# Reading a nanobody interface, edit by edit

The target is a putative quinol monooxygenase from Acinetobacter, or possibly one domain of it. The site combines a helical face with neighbouring strands, and the binder is a nanobody, numbered sequentially along its chain.

Target sequence: MNNIYIIATMHFLDVNKDELHRELSSIVELSRAESGNIRYDLHQDQLNKNSFVFYEVWEDETTLNTHKTSQHFQDFFAFVNKHATDVTIKNLSLFEL

Starting nanobody: QVQLVESGGGLVQAGGSLRLSCAASGSTFSNAWMGWYRQAPGKQRELVATIFGNWGEIYADSVKGRFTISRDNAKNTVYLQMNSLKPEDTAVYYCRHNLFRSGKRDEYWGQGTQVTVSS

Co-folded model of the target and the binder:
């Protein structure tokens, strides 16, 4: 099984707190509902409350690509494109020792 | 200073295709989110597509399945392949360069290229 692991980090600046939380809740809820999603965890930085980290696990590249074309992904990343800074996204493989 | 030069616009009949190009200079291209926006007369500028490095792309609903954004890092160029064009795609198309750094959004815009789709 070739699961895909993702770390995505982003920082939001000058955005309404209630709007940000609605957008974050929506992407988490809808992504977790996808059949190929194994894990979708949102973390908030303890010192910078506008900085967030997503930890995601997808069954394979096909299920990840389905996620990337979903309406909730497209909507969320349009929001990120408008309001976020310092965005990084890494696709990772499990390193087995 | 980032400079963006769009090209590839023009007049095309409905159902036709065009490929827009946006050449960037004066910046580190590979870290930027590059995108295309369009503005029809009397309307607000709207997102068409954005590409995030080599990771992914987003598209406006109205263009999904018809338009494809891509990039060539060696040429510092982003492309928009527009297929199955419709009269409602008529607009000035703008290239956007958005570089995330130090908690501040740095963005640049091109001058735009006209796309006209005749029925």
């Amino acid at each position: 099984m070739n699961n895909i692991y993702i770390i995505a980090t982003m920082h939001f600046l000058d955005v309404n707190k209630d709007e940000l939380h609605r957008e974050l809740s929506s992407i988490v809820e809808l992504s977790r509902a996808e059949s190929g999603n194994i894990r979708y965890d949102l973390h908030q930085d303890q010192l910078n409350k506008n900085s967030f980290v997503f930890y995601e696990v997808w069954e394979d590249e096909t299920t990840l690509n389905t996620h990337k074309t979903s309406q909730h992904f497209q909507d969320f990343f349009a929001f990120v494109n408008k309001h976020a800074t310092d965005v990084t996204i890494k696709n990772l493989s499990l390193f087995e020792l | 200073q980032v400079q963006l030069v769009e090209s590839g616009g023009g007049l095309v009949q409905a159902g036709g295709s065009l490929r827009l190009s946006c050449a960037a200079s004066g910046s580190t291209f590979s870290n930027a989110w590059m995108g295309w926006y369009r503005q029809a007369p009397g309307k607000q500028r709207e997102l068409v597509a954005t590409i995030f490095g080599n990771w992914g792309e987003i598209y406006a609903d109205s263009v999904k399945g018809r338009f494809t954004i891509s990039r060539d890092n060696a040429k510092n160029t982003v492309y928009l392949q527009m297929n199955s064009l419709k009269p409602e795609d008529t607009a000035v198309y703008y290239c956007r360069h958005n570089l995330f750094r130090s908690g501040k959004r740095d963005e640049y815009w091109g001058q735009g290229t006209q796309v006209t789709v005749s029925s």

Initially, the nanobody's CDR1 (Trp33) and CDR2 (Phe52 to Tyr59) gather around the target's helical Phe73 and Phe77, while CDR3 (Arg96 onward) follows the target strand around Asp86. All structures, and all verdicts on binding, are computed rather than measured.

Each round is compared with the reference, the best design so far. Edited residues belong to the nanobody, and the residues they touch belong to the target.

## Round 1

Ile58 packs against Phe73, Gln74, Phe77 and Ala78, while the Ser102 and Gly103 backbones hydrogen-bond to Asp86. What follows from Ile58→Leu, Ser102→Asn and Gly103→Leu?

Prediction: The variant scores below the reference. No reliable pose emerges, so the cause is unclear.

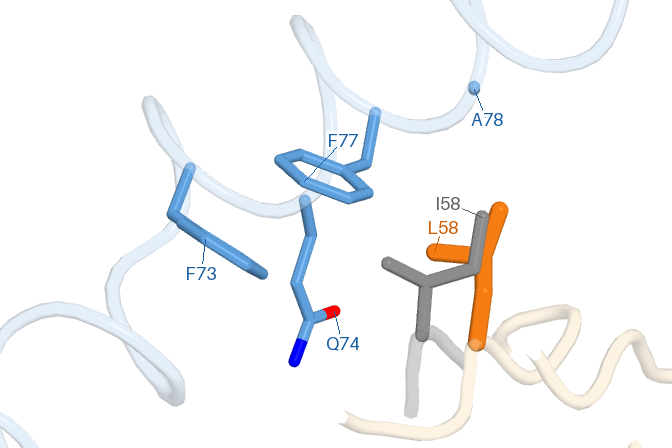
Ile58→Leu beside Phe73, Gln74, Phe77 and Ala78, with the old side chain gray, the new orange and target residues blue. Here and below, any dashes link polar atoms that lie close in one sampled model; a bond that most other predictions lack is treated as absent in the text.

## Round 2

Arg101 grazes Asp86, Ser102 bonds to it, and Arg105 brushes Lys82, His83 and Thr85. How do Arg101→Val, Ser102→Asn and Arg105→Gln fare?

Prediction: Predicted binding is much weaker, and the pose is uncertain. Removing two positive charges near acidic Asp86 may contribute.

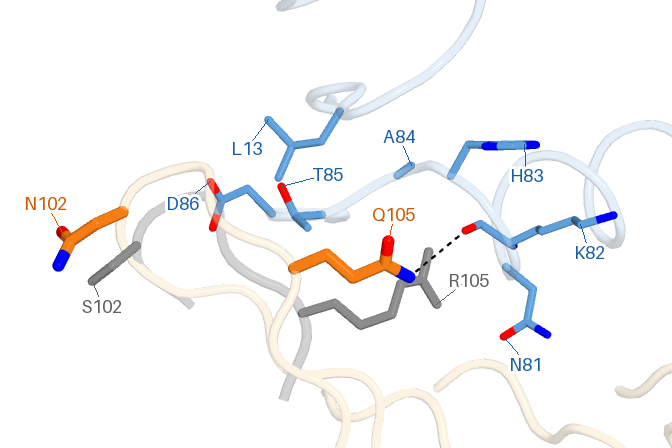
Arg105→Gln and Ser102→Asn near target residues Asn81 through Asp86.

## Round 3

Phe52 rests on Phe73 and Phe77, Tyr59's backbone bonds to Gln74, and Phe100 covers Ala84 through Val87. What about Phe52→Ser, Tyr59→Leu and Phe100→Tyr?

Prediction: The set is expected to hurt. The model finds no dependable placement, perhaps because serine cannot replace a ring's packing against the helix.

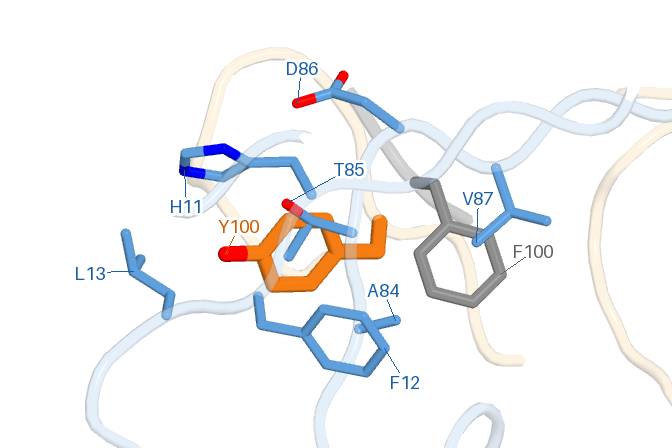
Phe100→Tyr, overlaid on the earlier pose, near Ala84 through Val87.

## Round 4

Ile58 lies against Phe73 and Phe77, and Gly103's backbone bonds to Asp86. What do Ile58→Arg and Gly103→Arg do?

Prediction: The pair scores far below the reference, without a trustworthy pose. A charge at 58 plausibly suits its hydrophobic surroundings poorly.

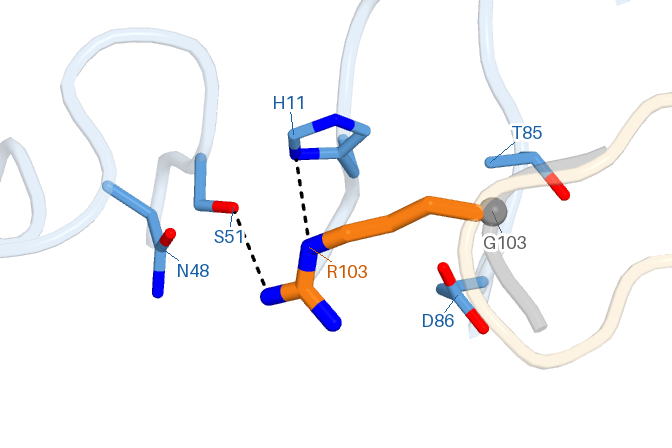
Gly103→Arg near His11, Thr85 and Asp86.

## Round 5

Phe52 meets the target's helical phenylalanines, and Arg105 skims Lys82, His83 and Thr85. How does Phe52→Lys with Arg105→Leu compare?

Prediction: It is predicted to impair binding severely, and the placement is unresolved. Burying lysine's charge against aromatic rings could be costly.

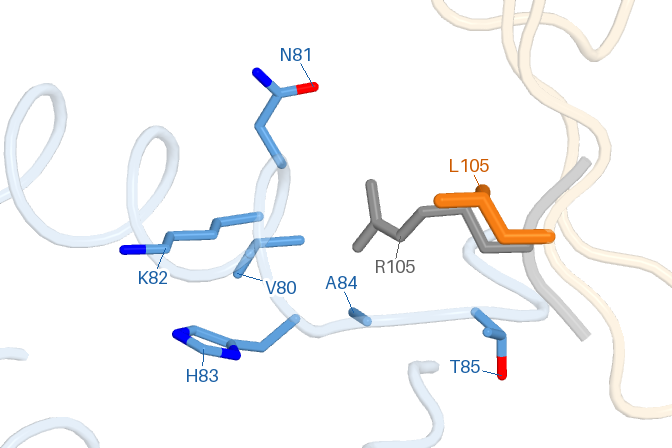
Arg105→Leu, superimposed on the earlier pose, near Val80 through Thr85.

## Round 6

Trp33 packs on Phe77, Val80, Asn81 and Val87, Ile58 sits on the helix, and Gly103 bonds to Asp86. What comes of Trp33→Phe, Ile58→Leu and Gly103→Lys?

Prediction: Predicted binding is stronger, and all three edits enter the reference. Phe33 keeps the helix contacts, while nanobody Phe52 takes over Val87. Leu58 touches Phe77 and Ala78, and Lys103 retains the backbone bond and reaches His11. Nanobody Tyr37 and Trp55 lose their bonds to Asn81 and Asn91, respectively. The smaller ring may allow useful repacking, but no edit is isolated.

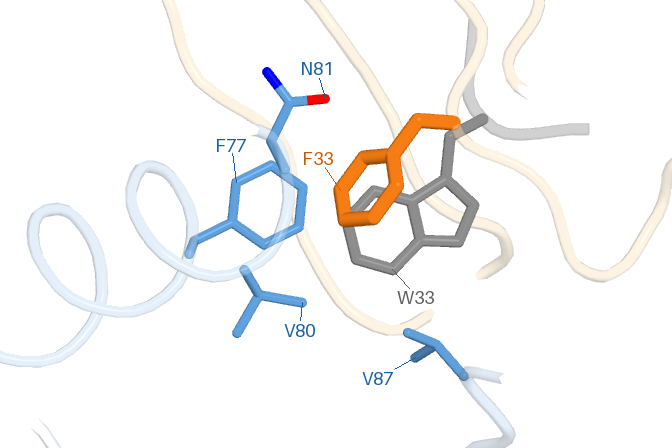
Trp33→Phe beside Phe77, Val80, Asn81 and Val87.

## Round 7

Gly56 lightly touches Phe73 and Phe77, and Asn98 grazes Asn81. What is the effect of Gly56→Ala and Asn98→Thr?

Prediction: The pair is predicted to be helpful and is carried forward. Ala56 packs on both rings, its methyl probably filling a small hydrophobic gap, while Thr98 makes no lasting contact. Nanobody Asn31 now meets Thr88 and bonds to Ile89's backbone, and Tyr37 regains Asn81.

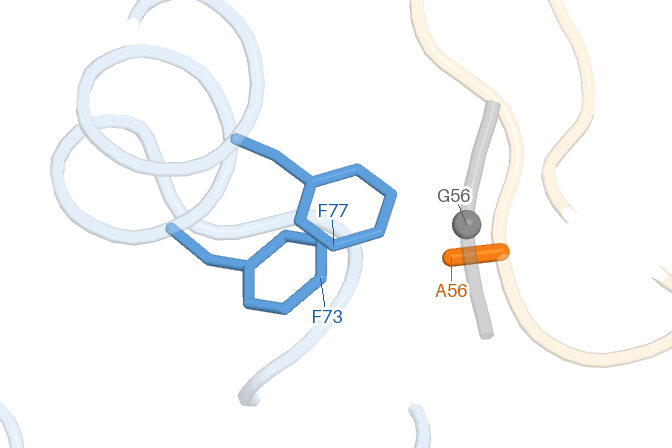
Gly56→Ala beside Phe73 and Phe77.

## Round 8

Neither Ala32 nor Asn54 steadily touches the target. Do Ala32→Ser and Asn54→Asp matter?

Prediction: The variant scores above the reference and replaces it. Both residues remain out of contact. Nanobody Tyr59 gains a backbone bond to Gln74 and Leu58 leaves Asn81, shifts that do not clearly explain the gain.

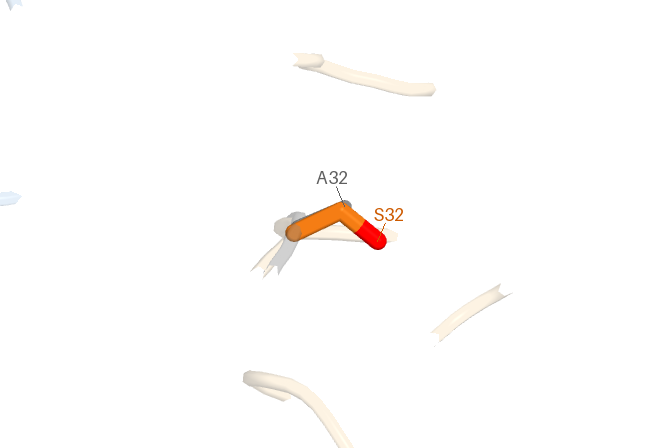
Ala32→Ser, with no target residue close enough to draw.

## Round 9

Phe52 now contacts Phe77, Val87 and Ile89, Leu58 contacts Gln74 and Phe77, and Ser102 brushes Asp86. How do Phe52→Tyr, Leu58→Pro and Ser102→Ala fare?

Prediction: They are expected to hurt badly, and no convincing pose forms. Tyrosine's hydroxyl may fit poorly among nonpolar neighbours, and proline may distort the backbone.

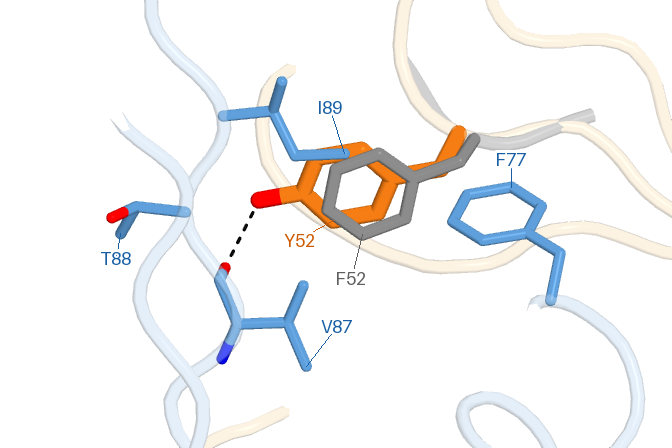
Phe52→Tyr near Phe77, Val87, Thr88 and Ile89.

## Round 10

Phe33 rests on Phe77, Val80 and Asn81, Leu58 on Gln74 and Phe77, and Ser102 skims Asp86. What about Phe33→Tyr, Leu58→Lys and Ser102→Gly?

Prediction: Predicted binding is far weaker, with the placement in doubt. A hydroxyl and a charge beside Phe77 are both plausible causes.

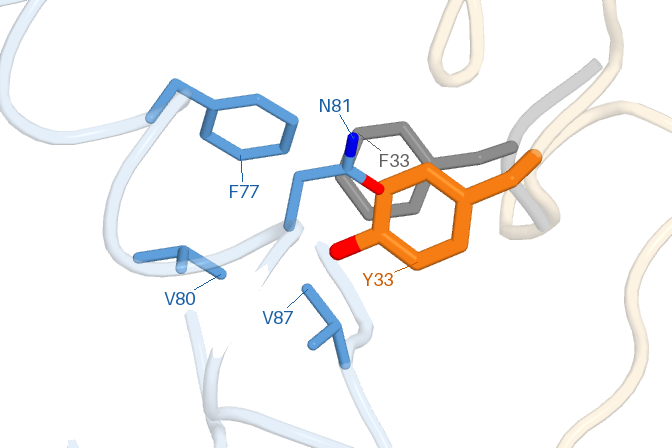
Phe33→Tyr beside Phe77, Val80, Asn81 and Val87.

## Round 11

Ser102 grazes Asp86, and Lys104 shares a backbone-to-backbone hydrogen bond with Thr85. What do Ser102→Gly and Lys104→Val change?

Prediction: The pair is predicted to be harmless, and the reference stays. Gly102 loses contact, Val104 only brushes Thr85, and nanobody Lys103 loses its bond to Asp86. Leu58 touches Asn81 again. Neither original side chain appears essential.

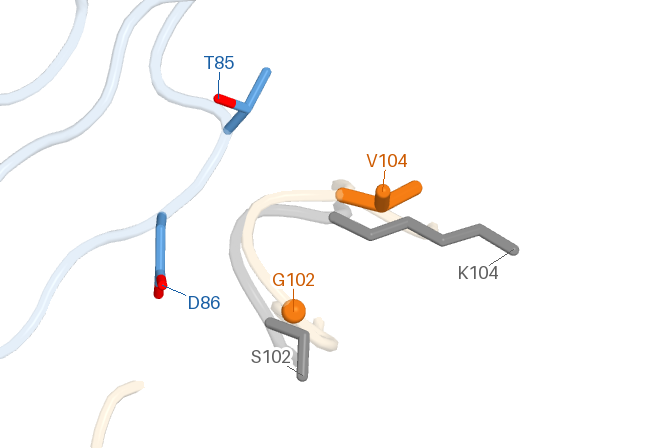
Lys104→Val and Ser102→Gly near Thr85 and Asp86.

## Round 12

Arg101 has no steady partner, and Lys104 pairs with Thr85's backbone. How does Arg101→Val with Lys104→Val compare?

Prediction: It scores about level with the reference and is not kept. Val101 remains unengaged, and Val104 preserves the bond, which needs no particular side chain.

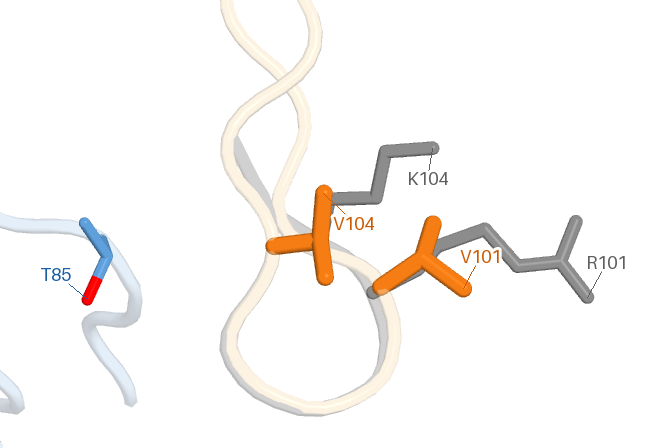
Lys104→Val and Arg101→Val, with Thr85 shown.

## Round 13

Arg96 hydrogen-bonds to Asn81, Leu99 has no stable contact, and Lys104 pairs with Thr85. What follows from Arg96→Ser, Leu99→Ile and Lys104→Val?

Prediction: The set is predicted to improve binding and becomes the reference. Ser96 and Ile99 make no steady contact, Val104 holds the backbone bond, and nanobody framework Lys64 bonds to Gln71. Since Val104 brought no gain in earlier pairings, positions 96 and 99 may matter, perhaps through loop shape.

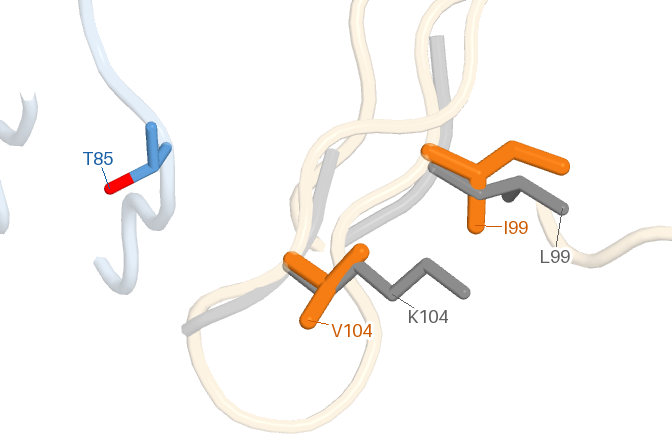
Lys104→Val and Leu99→Ile, with Thr85 shown.

## Round 14

Ile99 stays clear of the target, and Ser102 just reaches Asp86. What do Ile99→Val and Ser102→Asn do?

Prediction: Predicted binding is essentially unchanged, so the reference stands. Val99 and Asn102 mirror their predecessors' contacts, suggesting room for modest changes at these peripheral positions.

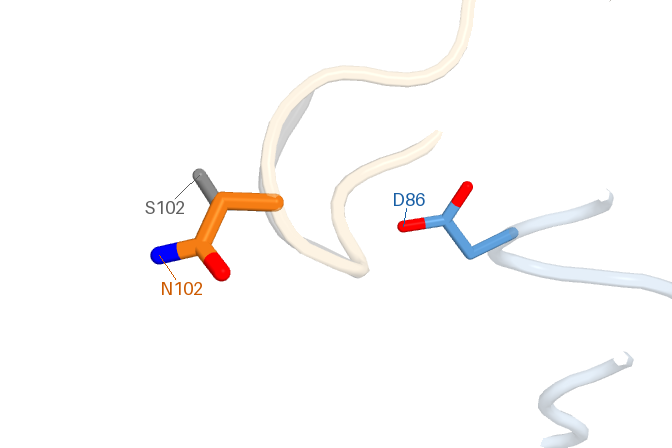
Ser102→Asn beside Asp86.

## Round 15

Glu57's backbone bonds to Gln74, Phe100 covers Thr85 through Val87, and Lys103 packs on His11 and Asp86. How do Glu57→Gln, Phe100→Gln and Lys103→Gln fare?

Prediction: The trio scores far below the reference. Gln57 keeps its bond, Gln100 bonds to Asp86's backbone, and Gln103 bonds to His11. However, nanobody Asn31 and Val104 lose their bonds to Ile89 and Thr85. The new polar contacts probably cannot repay the missing ring and the lost positive charge near Asp86.

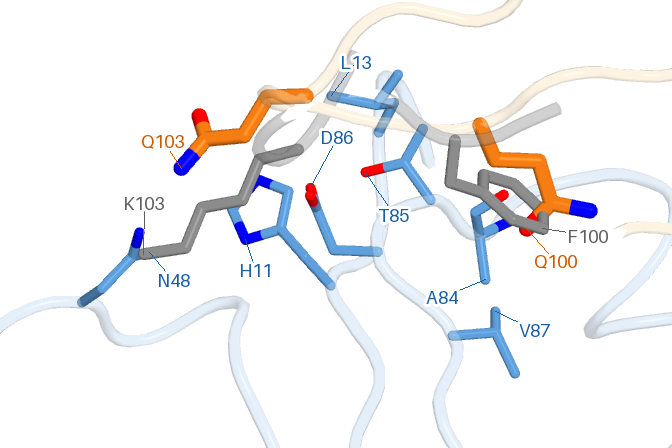
Lys103→Gln and Phe100→Gln near His11 and Ala84 through Val87.

## Round 16

Phe33 and Phe52 both pack on Phe77, while Lys103 meets His11 and Asp86. What comes of Phe33→Tyr, Phe52→Asn and Lys103→Tyr?

Prediction: They are predicted to be very harmful, leaving no credible pose. Added polarity around Phe77 may again be responsible, though losing lysine could contribute.

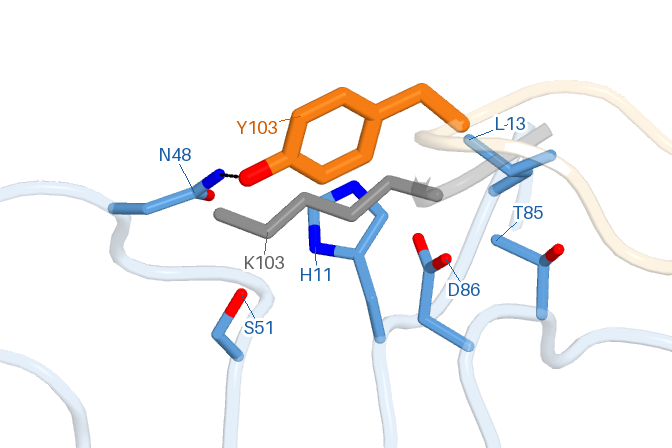
Lys103→Tyr near His11, Thr85 and Asp86.

## Round 17

Ser102 brushes Asp86. Arg105 now bonds to the backbones of Asn81 and Ala84 and packs on Lys82 and Thr85. What about Ser102→Phe and Arg105→Lys?

Prediction: Predicted binding is weaker. Phe102 still only grazes Asp86, and Lys105 bonds solely to Lys82's backbone. Charge alone seems insufficient, as arginine's branched tip can bridge carbonyls at the helix end.

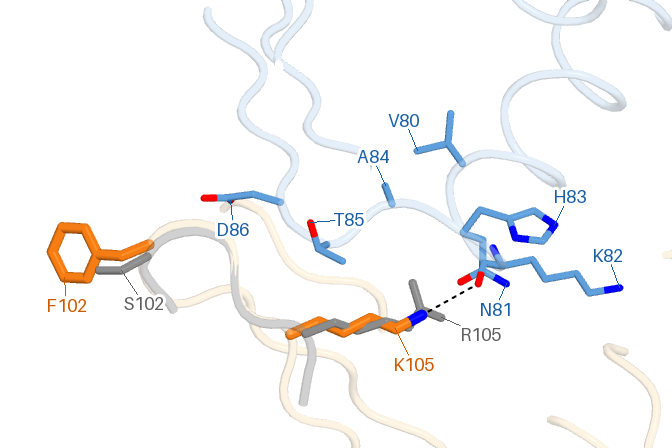
Arg105→Lys and Ser102→Phe near Val80 through Asp86.

## Round 18

Trp55 packs on Ile6, Lys68, Phe73, Phe77 and Ile89 and bonds to Asn91. Val104 pairs with Thr85, and Arg105 holds the helix end. How do Trp55→Tyr, Val104→Glu and Arg105→Ser compare?

Prediction: The set is expected to hurt. Tyr55 keeps the packing but loses the Asn91 bond, Glu104 and Ser105 merely brush Thr85, and nanobody Lys103 stops packing on Asp86. Lost hydrogen bonds probably contribute.

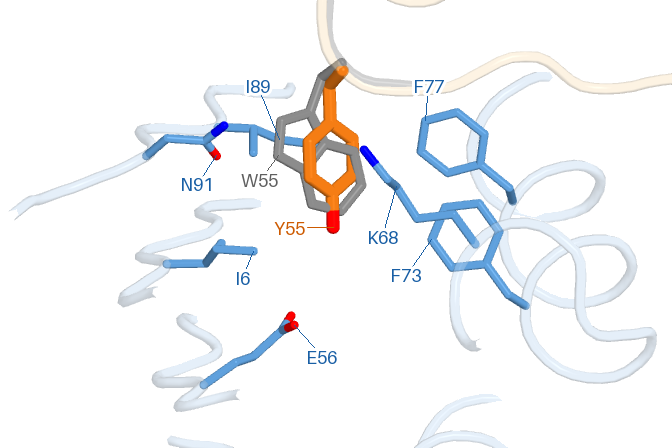
Trp55→Tyr among Ile6, Lys68, Phe73, Phe77, Ile89 and Asn91.

## What this target wants

The best design comes from round 13. It scores far above the start, with a confidently modelled interface, and carries Ala32→Ser, Trp33→Phe, Asn54→Asp, Gly56→Ala, Ile58→Leu, Arg96→Ser, Asn98→Thr, Leu99→Ile, Gly103→Lys and Lys104→Val.

Final nanobody: QVQLVESGGGLVQAGGSLRLSCAASGSTFSNSFMGWYRQAPGKQRELVATIFGDWAELYADSVKGRFTISRDNAKNTVYLQMNSLKPEDTAVYYCSHTIFRSKVRDEYWGQGTQVTVSS

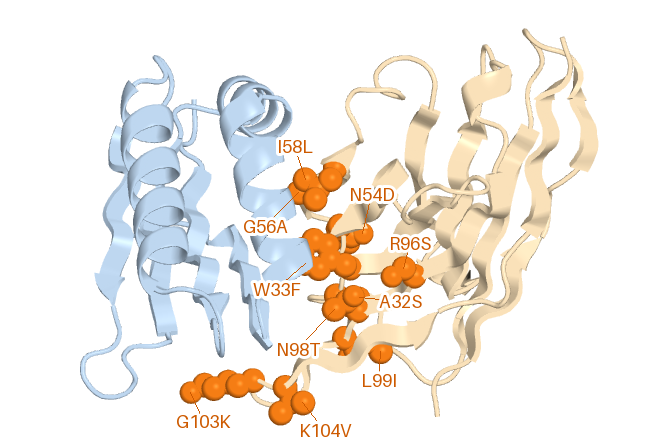
The final complex, with the target pale blue, the nanobody pale orange and side chains that differ from the start as orange spheres.

The predictions favor a hydrophobic cluster around target Phe77 and its neighbours: nanobody Phe33, Phe52 and Trp55, a small Ala56 and an aliphatic Leu58. Around it, nanobody Asn31, Tyr37 and Lys64 supply hydrogen bonds.

Along the target's Thr85 to Val87 strand, they favor phenylalanine at nanobody position 100, lysine at 103 and arginine at 105. Arginine at 103 appears only in a losing pair, so positive charge there is no guarantee. Positions 99, 101, 102 and 104 tolerate some substitutions.

The predictions disfavor hydroxyls at 33 and 52, other polar residues at 52, charge or proline at 58, and replacing Phe100 or Arg105. Because edits always came in groups, these preferences are inferences from recurring patterns.